The target was a DUF1493 domain-containing protein from Pseudomonas.

Target sequence: MKLATDLPDTPALRELLQLLHEEIGLPEHKTVSLKTSINLDLGCNGRDAQQLMEALEERFGLTLEDYDAYRYFQPAGHDPHLKRSAKGRESKVPLTIGMLYAAIVAQHWDTDSLEA

Starting minibinder: HEIFEALKERIERLAALGMTYKELRFHFNQIADDLEDKGIITDDERYDLIQLGRDEIDAALAQ

The two are predicted to dock like this:
């Protein structure tokens, strides 16, 4: 994978990128930055998204009380062909690496703060 | 479409050889990423392949 040269060099971000690589795989040929969305750009969805958010909570001790999965991801089993296409992804809010990093630093999920 | 049909057969064969869900997903997603980098598919097509591949891996492992 290629990392944007302006990424913060912090232990927390390094660990987050490692988790993302372990759980969903980071693209080998794309530049990854804080603006990269795991849902829209990387295509994380369905049970992969559920597993990633569980791993995030476990690895970092993050509290997900305000987290709403439907805001970012598409649930399995509901008309998947129409909702899971590239055209359908525009109905979802981007969930960026920067948002995940900010939640880790804050140690809790606050949707309004992360999306501001 | 033709690229996804070829990848479906690969998923089924590798699942039969014992590859796990994460191994298959990681392998399949890297193939899709590589195809886009080479200009063979668009970003939209890469996204579609990732979604369809995840569903196909689930189906292959359920058999």
């Amino acid at each position: 994978m290629k990392l944007a040269t302006d990424l913060p060099d912090t232990p927390a971000l390094r660990e987050l990128l490692q988790l993302l690589h372990e759980e969903i795989g980071l693209p080998e040929h794309k530049t990854v930055s804080l603006k990269t969305s795991i849902n829209l750009d990387l295509g994380c969805n369905g049970r992969d998204a559920q597993q990633l958010m569980e791993a995030l909570e476990e690895r970092f001790g993050l509290t997900l009380e305000d987290y709403d999965a439907y805001r970012y991801f598409q649930p399995a089993g509901h008309d998947p062909h129409l909702k899971r296409s590239a055209k359908g992804r525009e109905s979802k809010v981007p969930l960026t690496i920067g948002m995940l990093y900010a939640a880790i630093v804050a140690q809790h999920w606050d949707t309004d703060s992360l999306e501001a | 479409h033709e690229i996804f049909e070829a990848l479906k057969e690969r998923i089924e064969r590798l699942a039969a050889l014992g590859m796990t869900y994460k191994e298959l997903r990681f392998h399949f997603n890297q193939i899709a990423d590589d195809l886009e980098d080479k200009g063979i598919i668009t970003d939209d097509e890469r996204y579609d392949l990732i979604q369809l591949g995840r569903d196909e891996i689930d189906a292959a492992l359920a058999q």

All structures and outcomes described here were computed from models of the binding interface, not measured.

## Trial 1

With Tyr21Asn, Asp43Leu and Arg54Lys, the binder was predicted to bind far worse. Tyr21 had rested against target Arg47 and hydrogen-bonded to target Asp48, while binder Asp43 had formed a salt bridge with target Arg89. Asparagine is much shorter than tyrosine and leucine has no charge, so both attachments may have failed, although the variant could not be placed reliably.

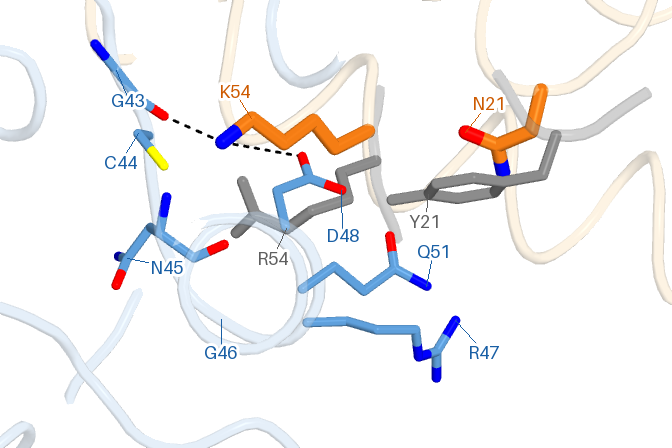
Arg54Lys and Tyr21Asn near target Asn45, Arg47 and Asp48, with old side chains gray, new ones orange and target residues blue. Only one of the repeated predictions is pictured each time, with dashes for its possible hydrogen bonds; the description keeps to bonds found in a majority of the models.

## Trial 2

Arg25Tyr, Asp34Tyr and Ile50Gln left predicted binding about the same, and were not kept. Binder position 25 traded a salt bridge with target Asp48 for ring contact with that residue and target Ile24. Tyr34 lay against target His29 instead of hydrogen-bonding to it, and Gln50 only grazed the target. New polar contacts elsewhere may have offset the losses.

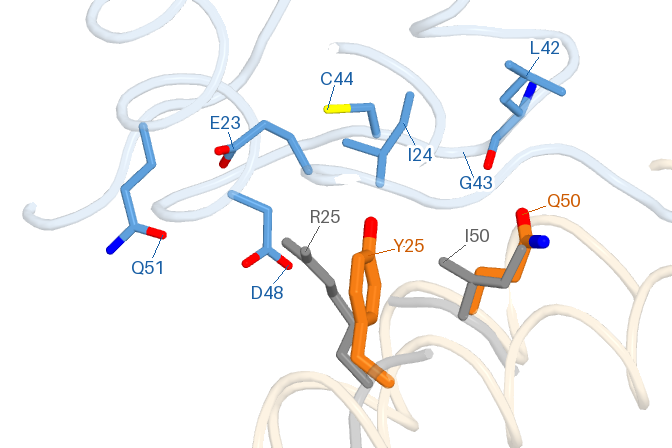
Arg25Tyr and Ile50Gln beside target Ile24, Leu42, Gly43 and Asp48.

## Trial 3

The combination of Arg25Lys, Tyr47Arg, Ile50Val and Asp55Glu was predicted to bind worse, with an uncertain pose. Three edits were conservative, but the fourth removed a binder ring that had spanned target Gly43, Ser85, Ala86 and Arg89. Arginine there could have been repelled by Arg89.

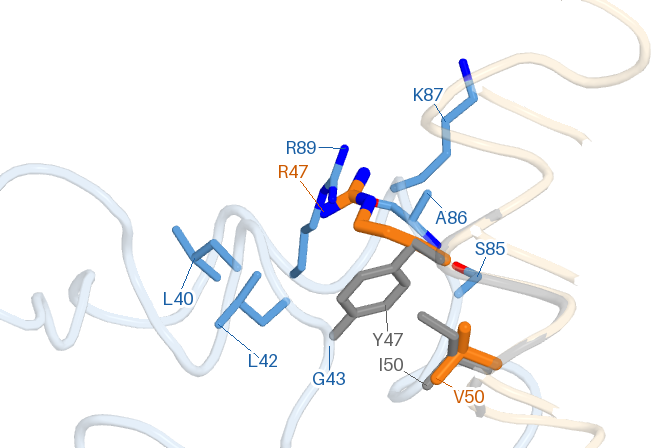
Tyr47Arg and Ile50Val laid onto the parent's pose, near target Gly43, Ser85, Ala86 and Arg89.

## Trial 4

Predicted binding fell sharply with Lys22Asn, Asp34Asn, Glu36Gly and Arg46Gln. Binder Lys22 and Glu36 had formed salt bridges with target Glu23 and Lys30, respectively, and neither replacement carried a charge. Glycine also tends to destabilize helices. No dependable model emerged to distinguish these possible causes.

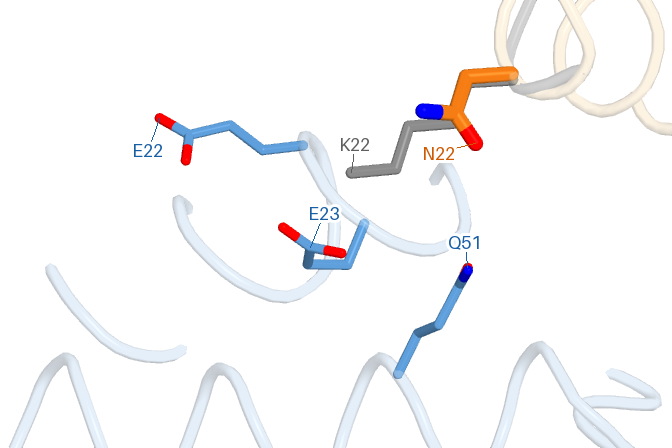
Lys22Asn laid onto the parent's pose, near target Glu22 and Glu23.

## Trial 5

A variant carrying Gln30Glu, Asp34Asn, Asp37Leu and Tyr47Leu was predicted to bind worse. Its placement was doubtful, leaving only the old contacts as clues. Binder Asp34 and Asp37 had both met target His29, Glu30 would have brought negative charge near target Glu28, and leucine probably covered less surface than Tyr47.

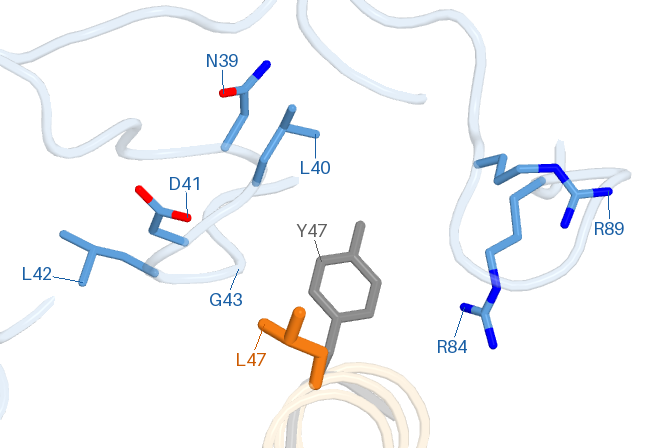
Tyr47Leu near target Leu40, Gly43 and Arg89.

## Trial 6

Asn29Trp, Asp33Phe and Ile50Glu made no appreciable difference to predicted binding, so the parent sequence stayed. Binder Asp33 had hydrogen-bonded to the backbone of target Glu28 and His29. Phenylalanine could not, but it nestled against target Pro27, Lys30 and Leu42, perhaps substituting nonpolar contact for those bonds. Binder Trp29 and Glu50 made only glancing contact.

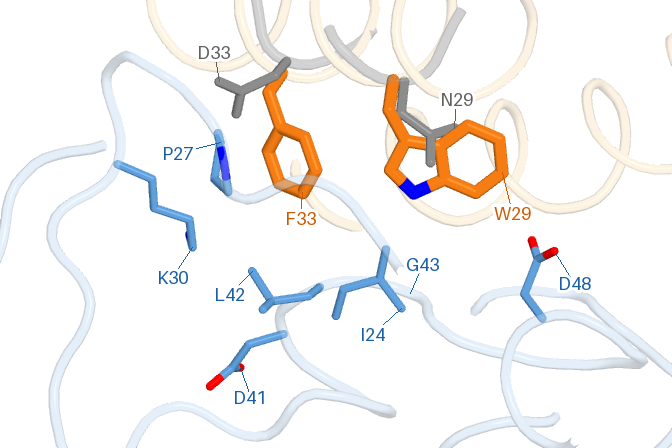
Asp33Phe and Asn29Trp near target Ile24, Pro27, Lys30 and Leu42.

## Trial 7

The binder was predicted to bind worse with Asp33Leu and Asp37Pro, and its position became unclear. Leucine could not reproduce Asp33's hydrogen bonds to the target backbone. Proline, which lacks a backbone NH, may also have distorted the binder's second helix where it met target His29.

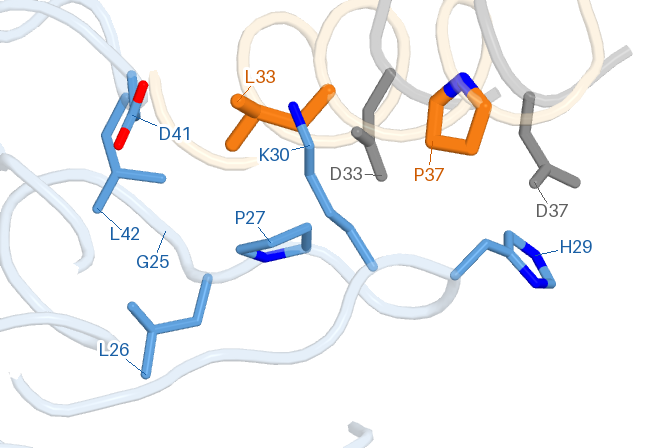
Asp33Leu and Asp37Pro near target Pro27, His29 and Lys30.

## Trial 8

After Asp37Glu, Ile50Leu and Arg54Lys, predicted binding was essentially unchanged, and the edits were dropped. Binder Glu37 still met target His29, while Leu50 only brushed target Leu42. Binder Lys54 hydrogen-bonded to target Gly43 and Asn45 and paired with target Asp48. This tolerance suggested that the other two edits had caused the decline in trial 1.

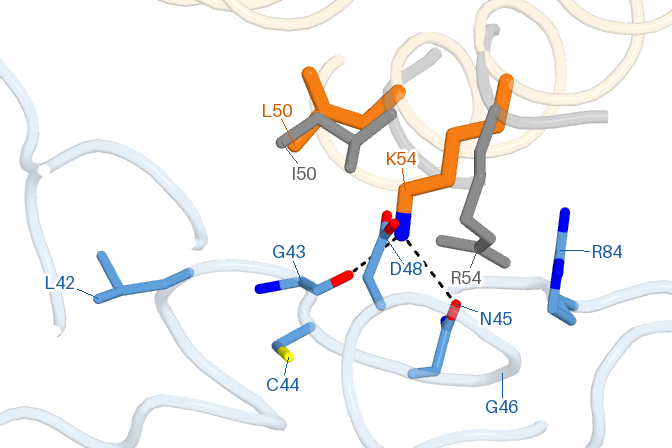
Arg54Lys and Ile50Leu near target Leu42, Gly43, Asn45 and Asp48.

## Trial 9

Asp37Tyr with Arg46Phe gave a design predicted to bind better, which became the parent sequence. Binder Arg46 had hydrogen-bonded to the backbone of target Asp41, but had sat close to the like charges of target Lys30 and Arg89. Phenylalanine removed that charge and lay against Lys30 and target Leu42, while binder Asp33 gained a salt bridge to Lys30. Tyr37 maintained contact with target His29. Relief of repulsion was a plausible explanation, though neither edit was tested alone.

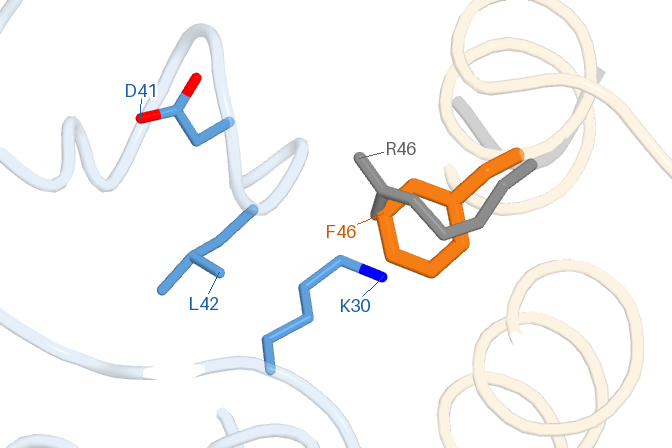
Arg46Phe beside target Lys30, Asp41 and Leu42.

## Trial 10

Asp34Asn, Gln51His and Arg54Val were together predicted to bind much worse. Binder Gln51 had hydrogen-bonded to target Asn45 and the Gly43 backbone; histidine turned to target Leu40 instead. Binder Asn34 lost the hydrogen bond to target His29, and Val54 settled against Gly43. The whole binder shifted, breaking the salt bridges from its Asp33 and Asp43 to target Lys30 and Arg89. The new contacts apparently did not compensate.

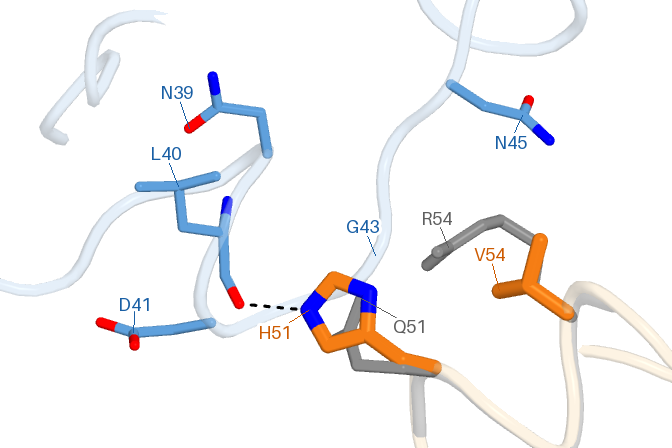
Gln51His and Arg54Val near target Leu40, Gly43 and Asn45, with the old binder laid onto the new pose.

## Trial 11

Glu2Arg, Leu17Ala and Asp58Glu improved predicted binding and were carried forward. The contacts did not explain why. Binder positions 2 and 17, in the first helix, had no consistent contact with the target before or after, and Glu58 merely skimmed target Arg47, with which Asp58 had formed a salt bridge.

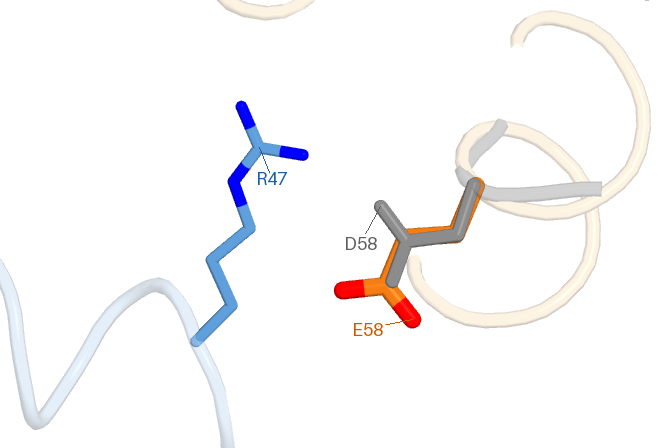
Asp58Glu beside target Arg47.

## Trial 12

A large drop in predicted binding followed Asp33Glu and Glu58Phe, and no credible pose was found. Binder Asp33 had fitted against target Pro27 and His29, combining backbone hydrogen bonds with a salt bridge to target Lys30. Glutamate kept the charge, but its extra carbon may have spoiled that geometry. Phe58 also removed a negative charge near target Arg47.

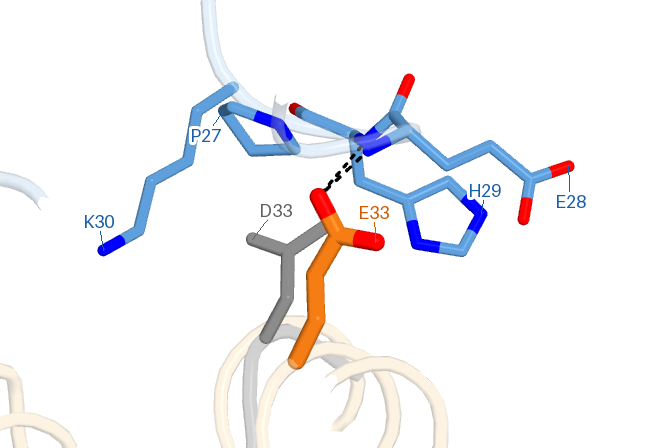
Asp33Glu near target Pro27, Glu28, His29 and Lys30.

## Trial 13

With Glu23Gln, Phe28His and Asp34Glu, the design was predicted to bind far worse. Binder Glu34 lost the hydrogen bond to target His29, the pose moved, and the same two salt bridges broke as in trial 10. Binder positions 23 and 28 made no lasting target contact, although replacing hydrophobic Phe28 might have disturbed the binder's own fold.

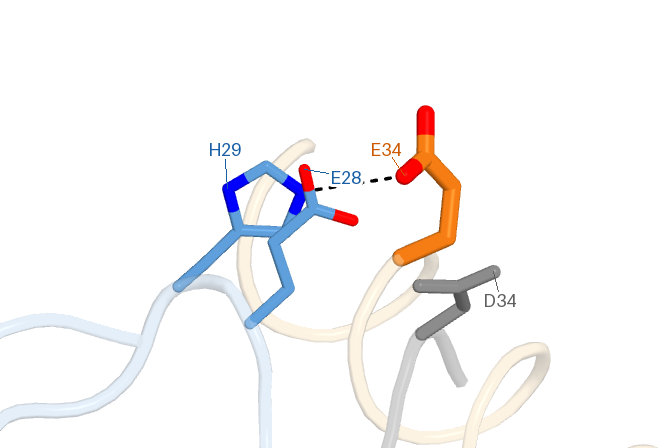
Asp34Glu beside target Glu28 and His29.

## Trial 14

Tyr21Lys, Phe26Val and Glu36Asp weakened predicted binding greatly, leaving the binder's placement unresolved. Lysine put positive charge where Tyr21 had lain against target Arg47. Valine offered less surface than Phe26, which had covered target Glu23 through Gly25, and the shorter Asp36 may not have reached target Lys30.

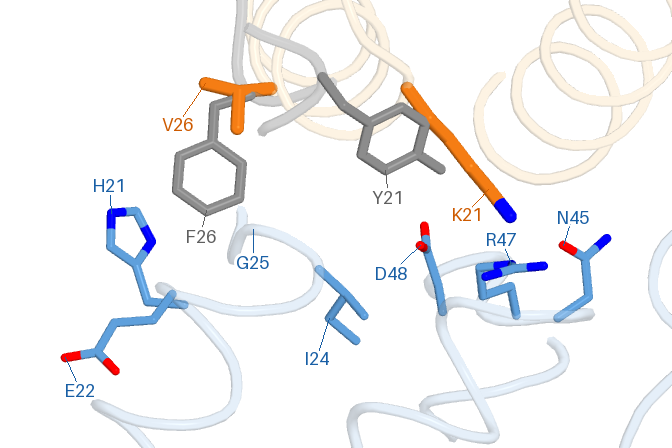
Tyr21Lys and Phe26Val near target Ile24, Gly25, Arg47 and Asp48.

## Trial 15

The variant with His1Asn, Glu23Gln, Gln30His and Ala32Leu was predicted to bind better and became the parent sequence. Of the edited binder positions, only 30 consistently touched the target, exchanging hydrogen bonds to target Glu28 for ring contact with it. Farther away, binder Tyr47 gained hydrogen bonds to target Asn45 and Gln74. That closer fit may have helped, but could not be assigned to any one edit.

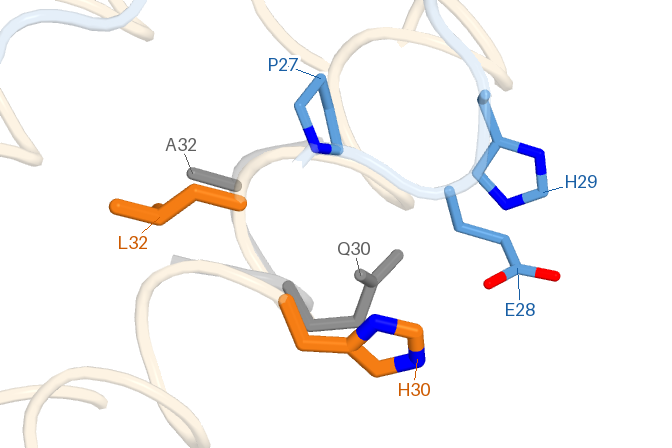
Gln30His and Ala32Leu near target Pro27, Glu28 and His29.

## Trial 16

Phe26His, His27Lys and Asp34Glu yielded a binder predicted to bind worse. Binder Phe26 had covered target Glu22 through Gly25, whereas the smaller, more polar histidine met only Glu22, hydrogen-bonding to its backbone. Binder Glu34 kept the bond to target His29 but lay near the like charge of target Glu28, and Lys27 made no stable contact. Binder Tyr47 also lost its new hydrogen bonds.

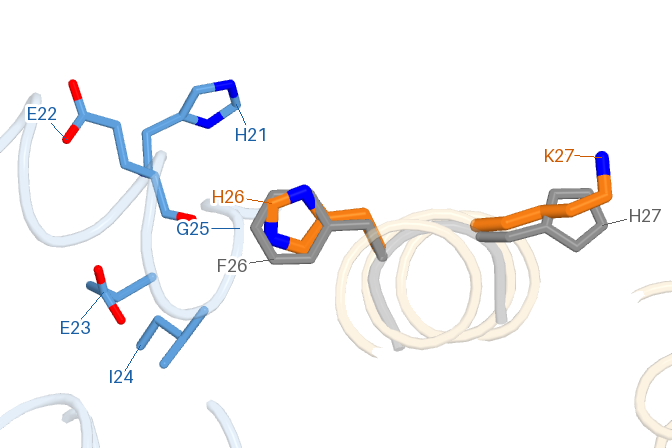
Phe26His and His27Lys near target Glu22, Glu23, Ile24 and Gly25.

## Trial 17

The design was predicted to bind much worse after His30Thr, Asp33Ala and Phe46Leu, with no trustworthy pose. All three edits shrank binder side chains facing the target loop from Pro27 to Lys30. Alanine could supply neither Asp33's side-chain hydrogen bonds nor its salt bridge, making it a likely contributor.

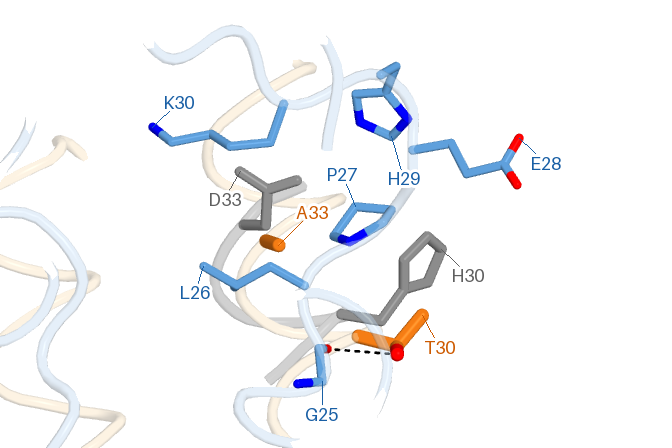
Asp33Ala and His30Thr near target Pro27, Glu28, His29 and Lys30.

## Trial 18

Pairing Phe26His with Lys38Glu lowered predicted binding. Binder His26 again met only target Glu22, and binder Tyr47 lost contact with target Leu40 and Gln74. Binder position 38 stayed clear of the interface. With trial 16, this pointed to the loss of phenylalanine's broad coverage as the probable shared cause.

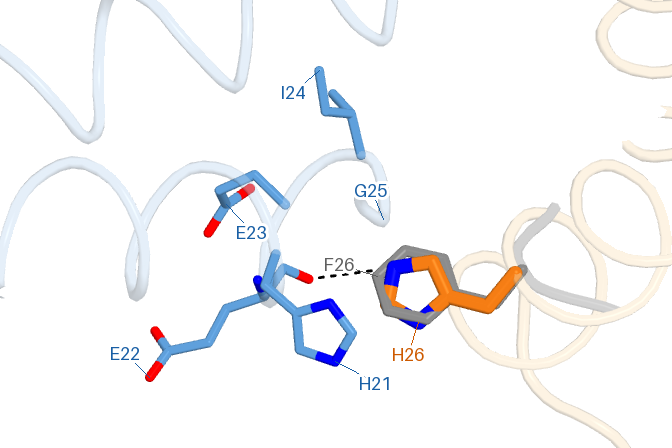
Phe26His beside target Glu22, Glu23, Ile24 and Gly25.

## Trial 19

Arg25Gln, Asp43His, Asp48Arg and Arg54Trp produced a variant predicted to bind far worse. The first two edits removed salt bridges to target Asp48 and Arg89, and the third gave up a hydrogen bond to the backbone of target Ala86. Binder Trp54 lay against target Cys44 and Asn45, and His43 bonded to the backbone of target Leu40, but these gains seemed insufficient.

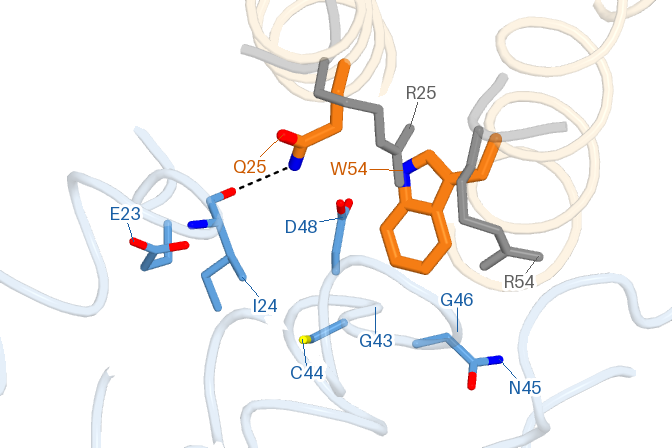
Arg54Trp and Arg25Gln near target Ile24, Cys44, Asn45 and Asp48.

## What the predictions favored

The best design came from trial 15 and also carried the edits of trials 9 and 11. It was predicted to bind far better than the starting minibinder, with a confidently modelled interface.

Final sequence: NRIFEALKERIERLAAAGMTYKQLRFHFNHILDDLEYKGIITDDEFYDLIQLGRDEIEAALAQ

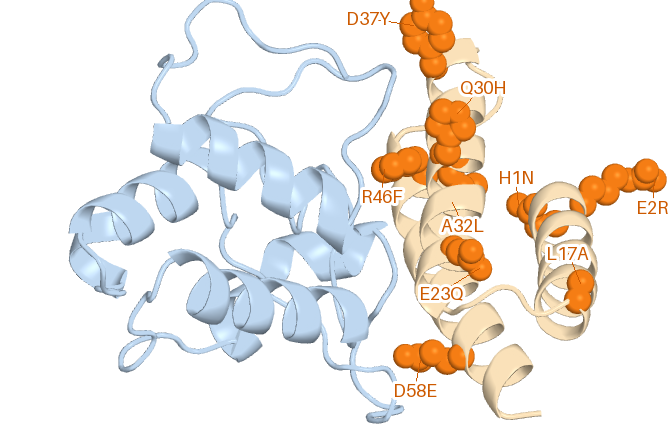
The final complex, with the target pale blue, the binder pale orange and side chains that differ from the start as orange spheres.

The predictions favored aromatic rings supported by complementary charges. On the binder's second helix, Tyr21 met target Arg47 and Asp48, and Phe26 covered target Glu22 through Gly25. Positive Lys22 and Arg25 paired with target Glu23 and Asp48. The target loop from Pro27 to Lys30 suited short acids at binder positions 33 and 34, glutamate at 36, and rings at 30 and 37.

On the binder's third helix, the models favored neutral Phe46 beside target Lys30, and acidic Asp43 and Asp44 facing target Arg89. Binder Tyr47 provided both broad contact and hydrogen bonds, while binder Asp48 and Gln51 bonded to the target backbone at Ala86 and Gly43. Binder position 50 tolerated several side chains, and tyrosine at 25 or 34 and phenylalanine at 33 appeared in variants with unchanged predicted binding.

Because edits came in groups, the warnings remained inferences. The predictions argued against replacing the binder's rings at 21, 26 and 47, lengthening its aspartates at 33 and 34, removing several salt bridges at once, putting proline or glycine in its second helix, and placing positive charge near target Lys30 and Arg89.